# Nanobody substitutions at a strand edge of a *Holzapfeliella floricola* DUF2922 protein

This site on the DUF2922 domain-containing protein from *Holzapfeliella floricola* asks a binder to satisfy exposed backbone groups and mixed side-chain chemistry at once. A polar strand runs beside a lysine-bearing loop, with basic, acidic and hydrophobic residues close together. All structures and binding effects described here were computed, and none was measured.

Target sequence: MTNETLTLQLEFKDAEKKTRQLNLEHTKQDLSAELVQQAMNQIVTSHLIDKKGVDAYQSPQAARYIRRTVSDVFAAAKN

Starting nanobody: QVQLVESGGGLVQAGGSLRLSCAASGSISGIRYMGWYRQAPGKQRELVAAIYSSGRIHYADSVKGRFTISRDNAKNTVYLQMNSLKPGDTAVYYCNLDLDRRGIYIDYWGQGTQVTVSS

Computed backbone of the complex, before any changes:
């Protein structure tokens, strides 16, 4: 049995140059690079400040789809 | 895969109370913190309260003394008790989950729940 999930991961550098990833779990499969870049730029202009006072989504670095597939070889019955 | 399920919003008169909850499920190992942000129309999303995996708690100054954040670790659920509500608390409240995966911080956001405080 195969189970499959799809995540759109938006990757940023924060104001301290640390990698910050924003995962969107209920995403459409075929968003264009242009639409994704526009969305990321809107996120940058929102200037969301995290709990430490850091601009969390300062600089877009990448966007990628992550597809995860699980195929059971064996599954035991549960209590 | 990660899901955040928010509930507890609604319409309440000034001075009233509401309790928000957010249940996290799925691949959620490595929780750094869970918490709440809010966004009023025409304003930026702002931090309301957060609870760290250590148990340390942070509140925005505008809600200190009125709001209380707590967590049920067994259910991976965070609660926001909002007392003495004011019209200025009207906003969409978003649950936020942050994971630390070997020094990379991974954020998840809920869909939001509306809180409306009438005078």
């Amino acid at each position: 049995m195969t189970n499959e999930t799809l995540t759109l991961q938006l990757e940023f550098k924060d104001a301290e140059k640390k990698t910050r990833q924003l995962n969107l779990e209920h995403t459409k499969q075929d968003l264009s690079a242009e639409l994704v870049q526009q969305a990321m730029n809107q996120i940058v202009t929102s200037h969301l400040i995290d709990k430490k006072g850091v601009d969390a989504y300062q600089s877009p670095q990448a966007a990628r789809y992550i597809r995860r597939t699980v195929s059971d070889v064996f599954a035991a019955a549960k209590n | 895969q990660v899901q955040l399920v928010e509930s507890g919003g609604g319409l309440v008169q000034a001075g009233g109370s509401l309790r928000l909850s957010c249940a996290a499920s799925g691949s959620i190992s490595g929780i750094r913190y869970m918490g709440w942000y809010r966004q009023a129309p025409g304003k930026q999303r702002e931090l309301v309260a957060a609870i760290y995996s250590s148990g340390r708690i942070h509140y925005a100054d505008s809600v200190k003394g009125r709001f209380t954040i707590s967590r049920d670790n067994a259910k991976n659920t965070v609660y926001l008790q909002m007392n003495s509500l004011k019209p200025g608390d009207t906003a969409v409240y978003y649950c936020n989950l942050d994971l630390d995966r070997r020094g990379i911080y991974i954020d998840y956001w809920g869909q939001g729940t509306q809180v409306t405080v009438s005078s």

Nanobody numbering is sequential and follows no antibody scheme. In the starting model, CDR3 residues 104–108 lay along the target strand, making backbone hydrogen bonds to its Gln21 and Asn23. Binder Asp98 and Asp107 formed salt bridges with target Arg20, while CDR1, CDR2 and framework residues surrounded target Lys51. Each round modified the template, meaning the best design so far, and was compared with it.

## Round 1: D98T and D107G

Combining D98T and D107G gave a large predicted loss, with no reliable pose. Both CDR3 aspartates had paired with target Arg20, and Asp107 had also contacted target Leu22 and Tyr57. Removing both carboxylates probably left the arginine uncompensated, although their contributions were not separated.

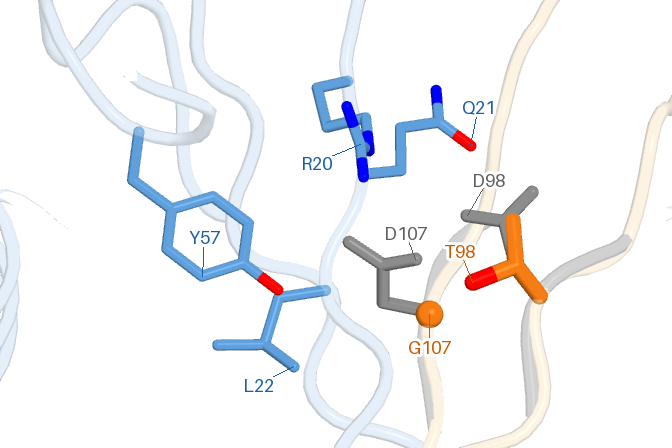
D107G and D98T superposed on the template's pose near target Arg20, Gln21, Leu22 and Tyr57, with old side chains gray, new ones orange and target residues blue. Here and below, any dashes link polar atoms that lie close in one sampled model; the text counts only contacts that most of the models share.

## Round 2: Y105I

Y105I was predicted to be harmless but no improvement, so the template stayed. Like the tyrosine, binder Ile105 packed against target Arg20 and hydrogen-bonded to Gln21 through its backbone, but it lacked the Lys18 contact. The aromatic ring appeared dispensable.

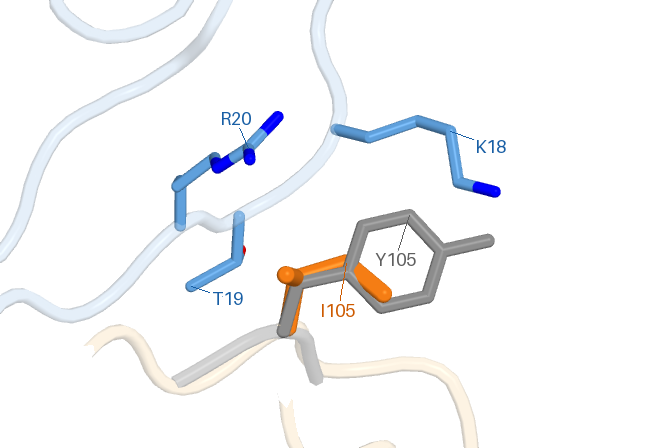
Y105I beside target Lys18, Thr19 and Arg20.

## Round 3: Y105D

Predicted binding was stronger with Y105D, which became the template. Binder Asp105 kept the packing on target Arg20 and the backbone bond to Gln21, while giving up the Lys18 contact. Binder Arg32 also no longer lay close to the like-charged target Arg20. No new salt bridge appeared, so the benefit may have come from a better overall charge match to this basic patch.

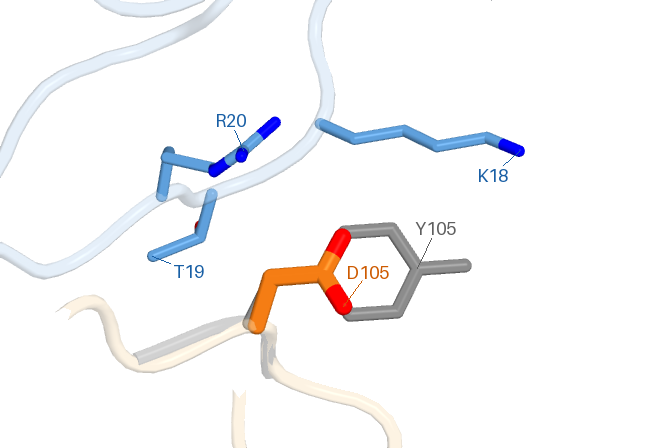
Y105D with target Lys18, Thr19 and Arg20.

## Round 4: D105R and Y108K

D105R with Y108K was expected to reduce affinity sharply, and the complex could not be modelled with confidence. Binder Arg105 put a positive charge at a position facing target Arg20. Lys108 replaced a ring that had packed on target Asn23 and Glu25. Either change could have been responsible.

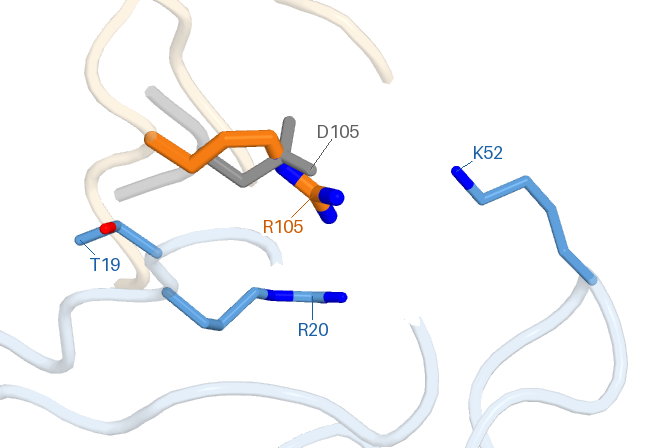
D105R superposed on the template's pose near target Thr19, Arg20 and Lys52.

## Round 5: Y52T

The CDR2 substitution Y52T was predicted to be harmful. Binder Tyr52 had packed on and hydrogen-bonded to target Lys51, whereas the shorter threonine made no lasting contact. Nearby, binder Tyr33 traded its Lys51 packing and Arg20 hydrogen bond for a hydrogen bond to Lys51. The larger ring probably helped enclose the target lysine.

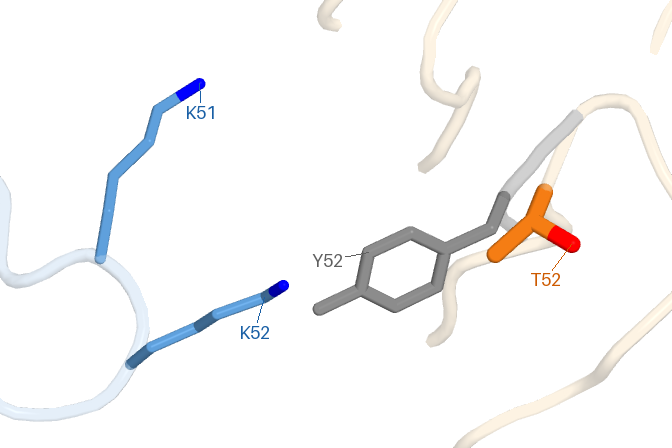
Y52T beside target Lys51 and Lys52.

## Round 6: Y108P

A large predicted loss followed Y108P, leaving the pose uncertain. Binder Tyr108 had hydrogen-bonded to target Asn23 and packed on Asn23 and Glu25. Proline has neither that reach nor a polar tip, and it may also have distorted the paired CDR3 strand.

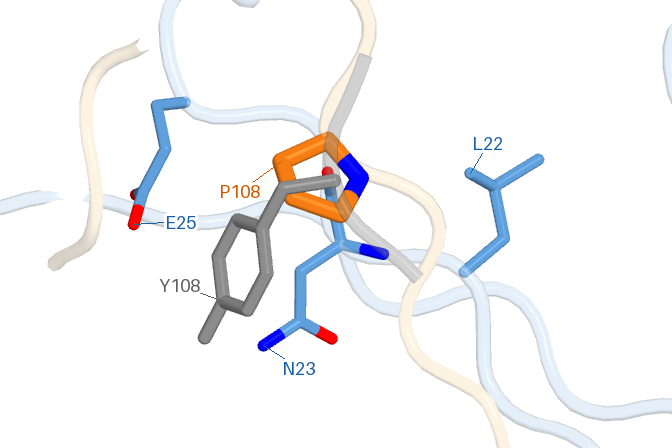
Y108P superposed on the template's pose near target Leu22, Asn23 and Glu25.

## Round 7: H58N and Y108L

With H58N and Y108L, predicted binding was much weaker and no dependable pose emerged. Binder His58, in CDR2, had only grazed target Lys51. The likelier cause was Leu108, which offered no side-chain hydrogen bond to the polar target Asn23 and Glu25, but it was not tested alone.

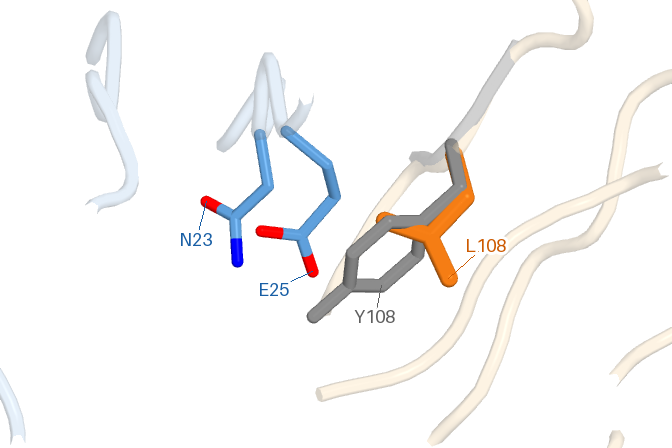
Y108L superposed on the template's pose near target Asn23 and Glu25.

## Round 8: D105Y and D107N

D105Y together with D107N was expected to reduce affinity. The pose shifted, and the restored binder Tyr105 hydrogen-bonded to target Lys18 and the Thr19 backbone. Binder Asn107 kept its backbone bonds and Leu22 packing but lost the salt bridge to target Arg20 and the Tyr57 contacts. The new bonds apparently did not offset removing two negative charges.

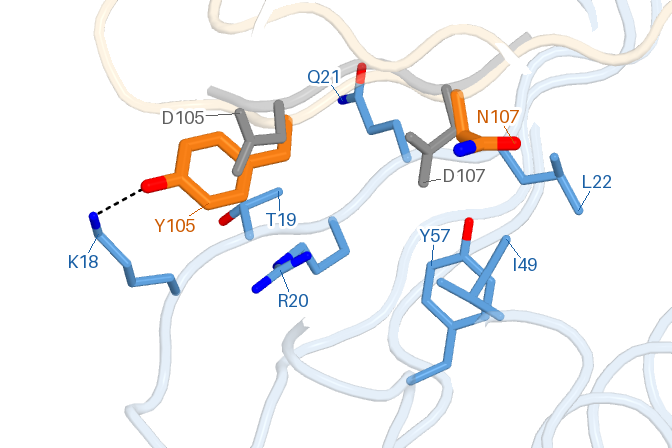
D107N and D105Y among target Lys18, Thr19, Arg20, Gln21, Leu22, Ile49 and Tyr57.

## Round 9: Y108R

Y108R was predicted to be very harmful, and the binder could not be placed reliably. Arginine might in principle have paired with target Glu25. The result suggested that a long, flexible cation was a poor substitute for a ring resting on target Asn23 and Glu25.

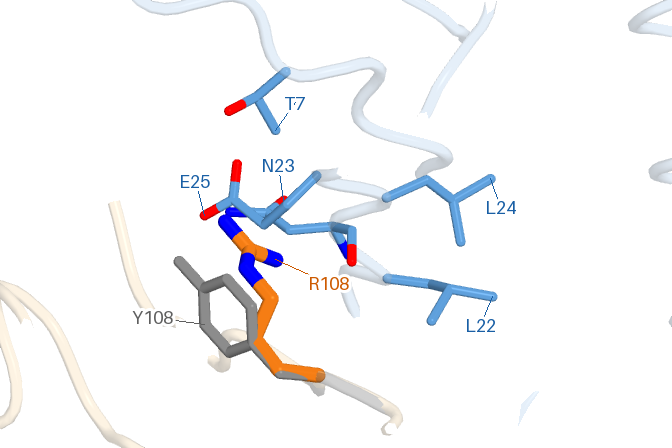
Y108R superposed on the template's pose near target Thr7, Leu22, Asn23, Leu24 and Glu25.

## Round 10: D107N

On its own, D107N produced a large predicted loss and no trustworthy pose. Asparagine is close to aspartate in size but neutral, which implicated the salt bridge to target Arg20. The same substitution had cost less alongside binder Tyr105 in round 8, perhaps because that residue's extra hydrogen bonds supported a shifted pose.

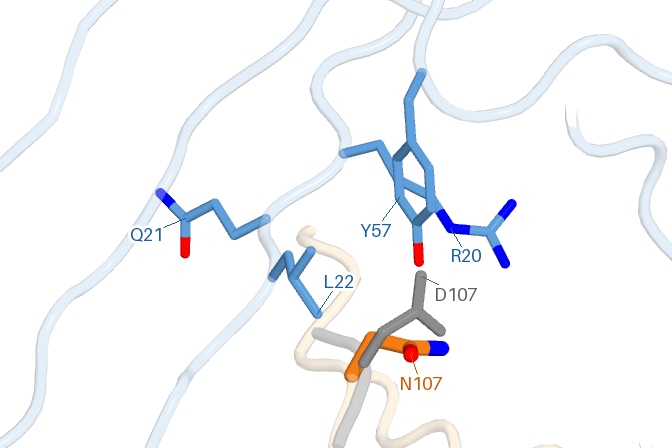
D107N superposed on the template's pose near target Arg20, Gln21, Leu22 and Tyr57.

## Round 11: I104E and D105N

Predicted binding weakened with I104E and D105N. Binder Glu104 formed a hydrogen bond to target Gln21 in place of the isoleucine's packing on Thr19 and Gln21. Asn105 kept the aspartate's contacts without its charge. Lost packing, the relocated negative charge, or both could account for the result.

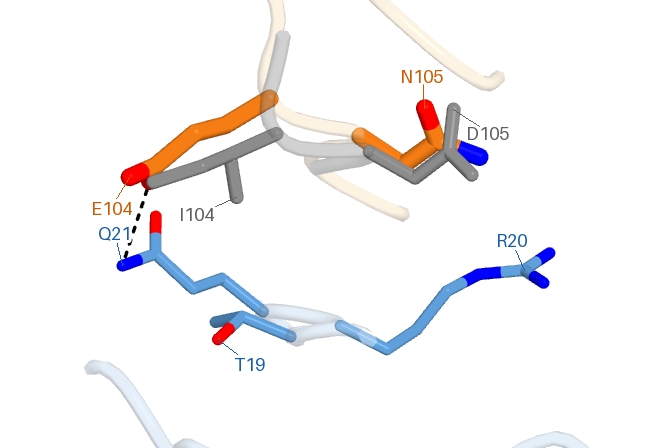
D105N and I104E with target Thr19, Arg20 and Gln21.

## Round 12: D98W

D98W was expected to reduce affinity greatly, and its pose was unresolved. Binder Asp98 had formed a salt bridge with target Arg20. Tryptophan removed that charge and probably crowded the space near target Arg20 and Lys51.

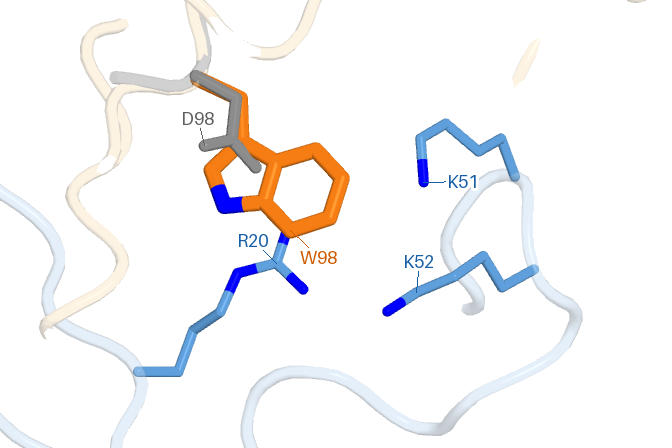
D98W superposed on the template's pose near target Arg20, Lys51 and Lys52.

## Round 13: Y33T and Y108H

Y33T and Y108H gave a predicted gain, and both joined Asp105 in the template. In CDR1, Thr33 still packed on target Lys51 but lost the tyrosine's hydrogen bond to Arg20. Binder His108 kept a ring against target Asn23 and Glu25, with its hydrogen bond now going to Glu25 instead of Asn23. Binder Asp98 also gained a salt bridge to target Lys51. Neither substitution was tested alone, so the credit belonged to the pair.

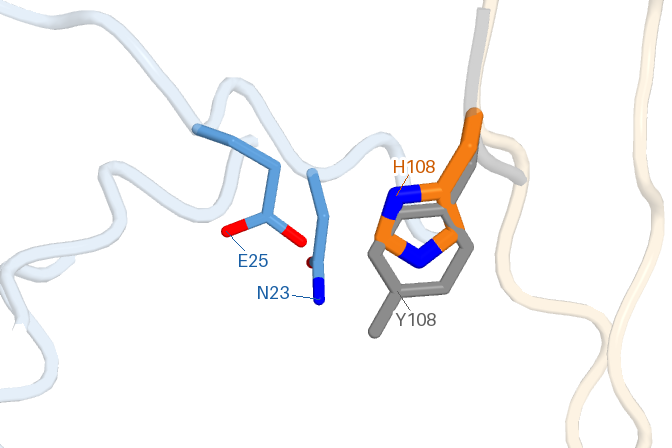
Y108H beside target Asn23 and Glu25.

## Round 14: D107E

D107E made predicted binding much weaker. Binder Glu107 retained the backbone bonds, the salt bridge to target Arg20 and the hydrogen bond to Tyr57. It lost its packing on target Leu22, and binder Ile106 lost contact with target Gln21. These modest changes did not fully explain so large an effect, but they suggested little room for an extra methylene.

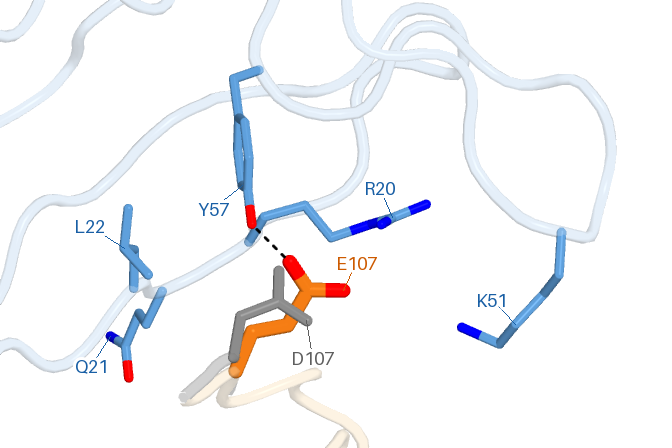
D107E among target Arg20, Gln21, Leu22, Lys51 and Tyr57.

## Round 15: I104L and D107S

Pairing I104L with D107S was predicted to be very harmful, and no credible pose was obtained. Leucine altered the branching of the side chain that had rested on target Thr19 and Gln21. Serine could not form the salt bridge to target Arg20, which seemed the likelier cause given round 10.

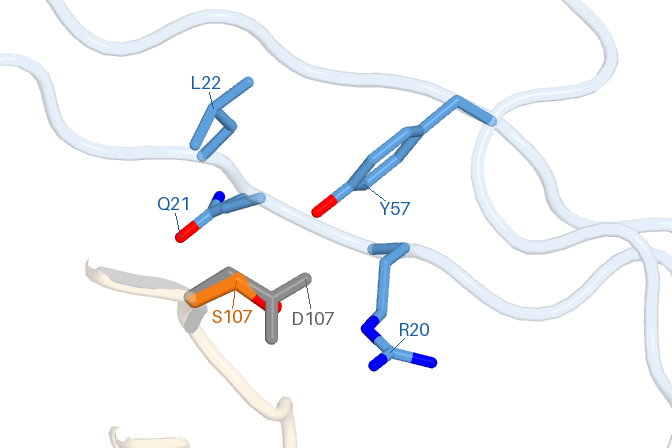
D107S superposed on the template's pose near target Arg20, Gln21, Leu22 and Tyr57.

## Round 16: S27N and I104R

S27N with I104R led to a predicted loss. In CDR1, Ser27 had made only marginal contact with target Arg68, and Asn27 made no persistent contact. Binder Arg104 packed on target Thr19 but not Gln21, and binder Tyr52 lost its packing on target Lys51. Reduced packing may have contributed, though the two substitutions were not separated.

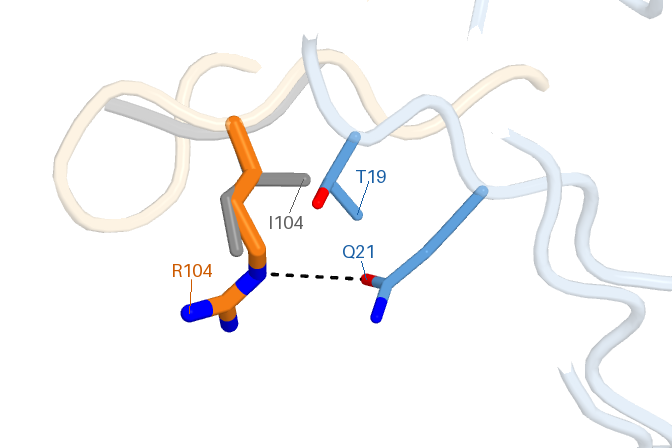
I104R beside target Thr19 and Gln21.

## Round 17: I104H

I104H was expected to reduce affinity substantially. The binder adopted a different pose, in which His104 had no stable contact with the target. The compact, β-branched isoleucine probably fitted target Thr19 and Gln21 better than a polar ring, and may have favored an extended CDR3 backbone.

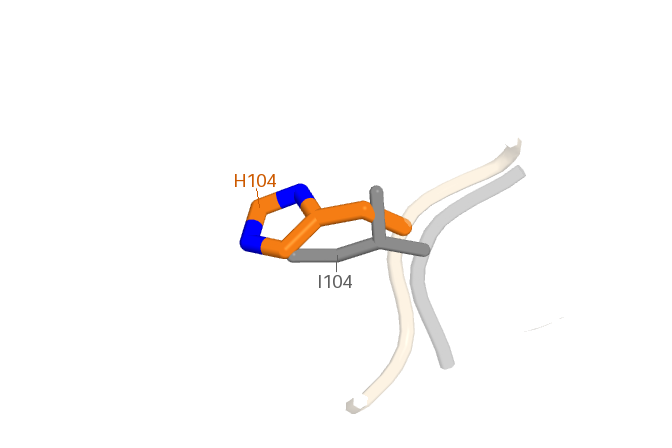
I104H with the template superposed on the variant's pose and no target residue near enough to be drawn.

## Round 18: D105W and D107Q

D105W and D107Q brought a large predicted loss, without a well-defined pose. Both binder aspartates had contacted target Arg20, and both were replaced by larger, neutral residues. Lost charge and poor fit were each plausible causes.

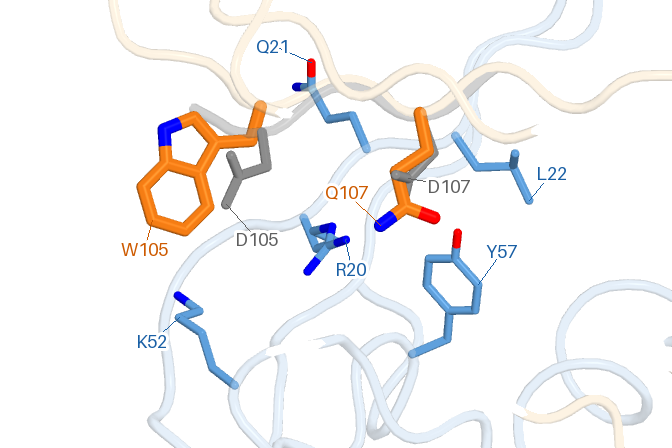
D105W and D107Q superposed on the template's pose near target Arg20, Gln21, Leu22, Lys52 and Tyr57.

## The final design

The round 13 template, carrying Y33T, Y105D and Y108H, was the best design overall. Its predicted binding was much stronger than that of the starting nanobody, and its interface was modelled with confidence.

Final nanobody: QVQLVESGGGLVQAGGSLRLSCAASGSISGIRTMGWYRQAPGKQRELVAAIYSSGRIHYADSVKGRFTISRDNAKNTVYLQMNSLKPGDTAVYYCNLDLDRRGIDIDHWGQGTQVTVSS

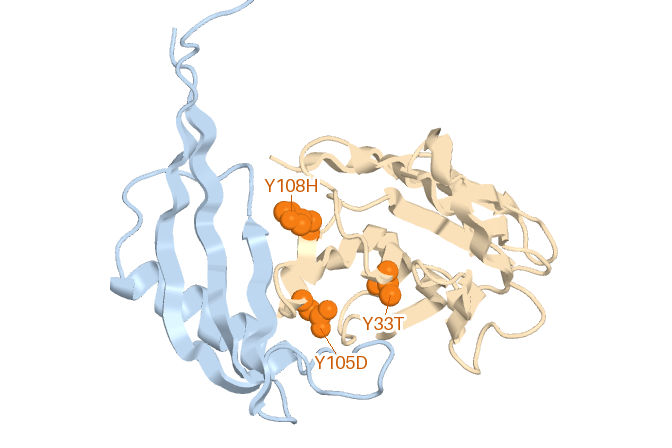
The whole final complex, with the target pale blue, the binder pale orange and side chains that differ from the start shown as orange spheres.

## What the predictions favor at this site

The predictions favored a CDR3 that paired with the target strand through backbone bonds from binder positions 105 and 107 to target Gln21 and Asn23. Position 107 called for aspartate, whose charge and short reach suited target Arg20, Leu22 and Tyr57; even asparagine or glutamate brought a large predicted loss. Position 105 tolerated tyrosine or isoleucine but did best with aspartate. Isoleucine was preferred at 104, against target Thr19 and Gln21. Position 108 favored a ring able to hydrogen-bond, histidine or tyrosine, against target Asn23 and Glu25.

Around target Lys51, the favored arrangement combined binder Asp98 as a charge partner with packing from Tyr52, Thr33 and Leu47. Framework Tyr37, Arg45 and Trp109 covered target Leu48, and the binder's N-terminus contacted target Glu25, although these binder positions were never varied.

The predictions argued against removing the carboxylates at 98 or 107, lengthening the side chain at 107, or shrinking Tyr52 to threonine. Polar or charged residues at 104 and nonaromatic residues at 108 also fared poorly, although several were tested only in pairs.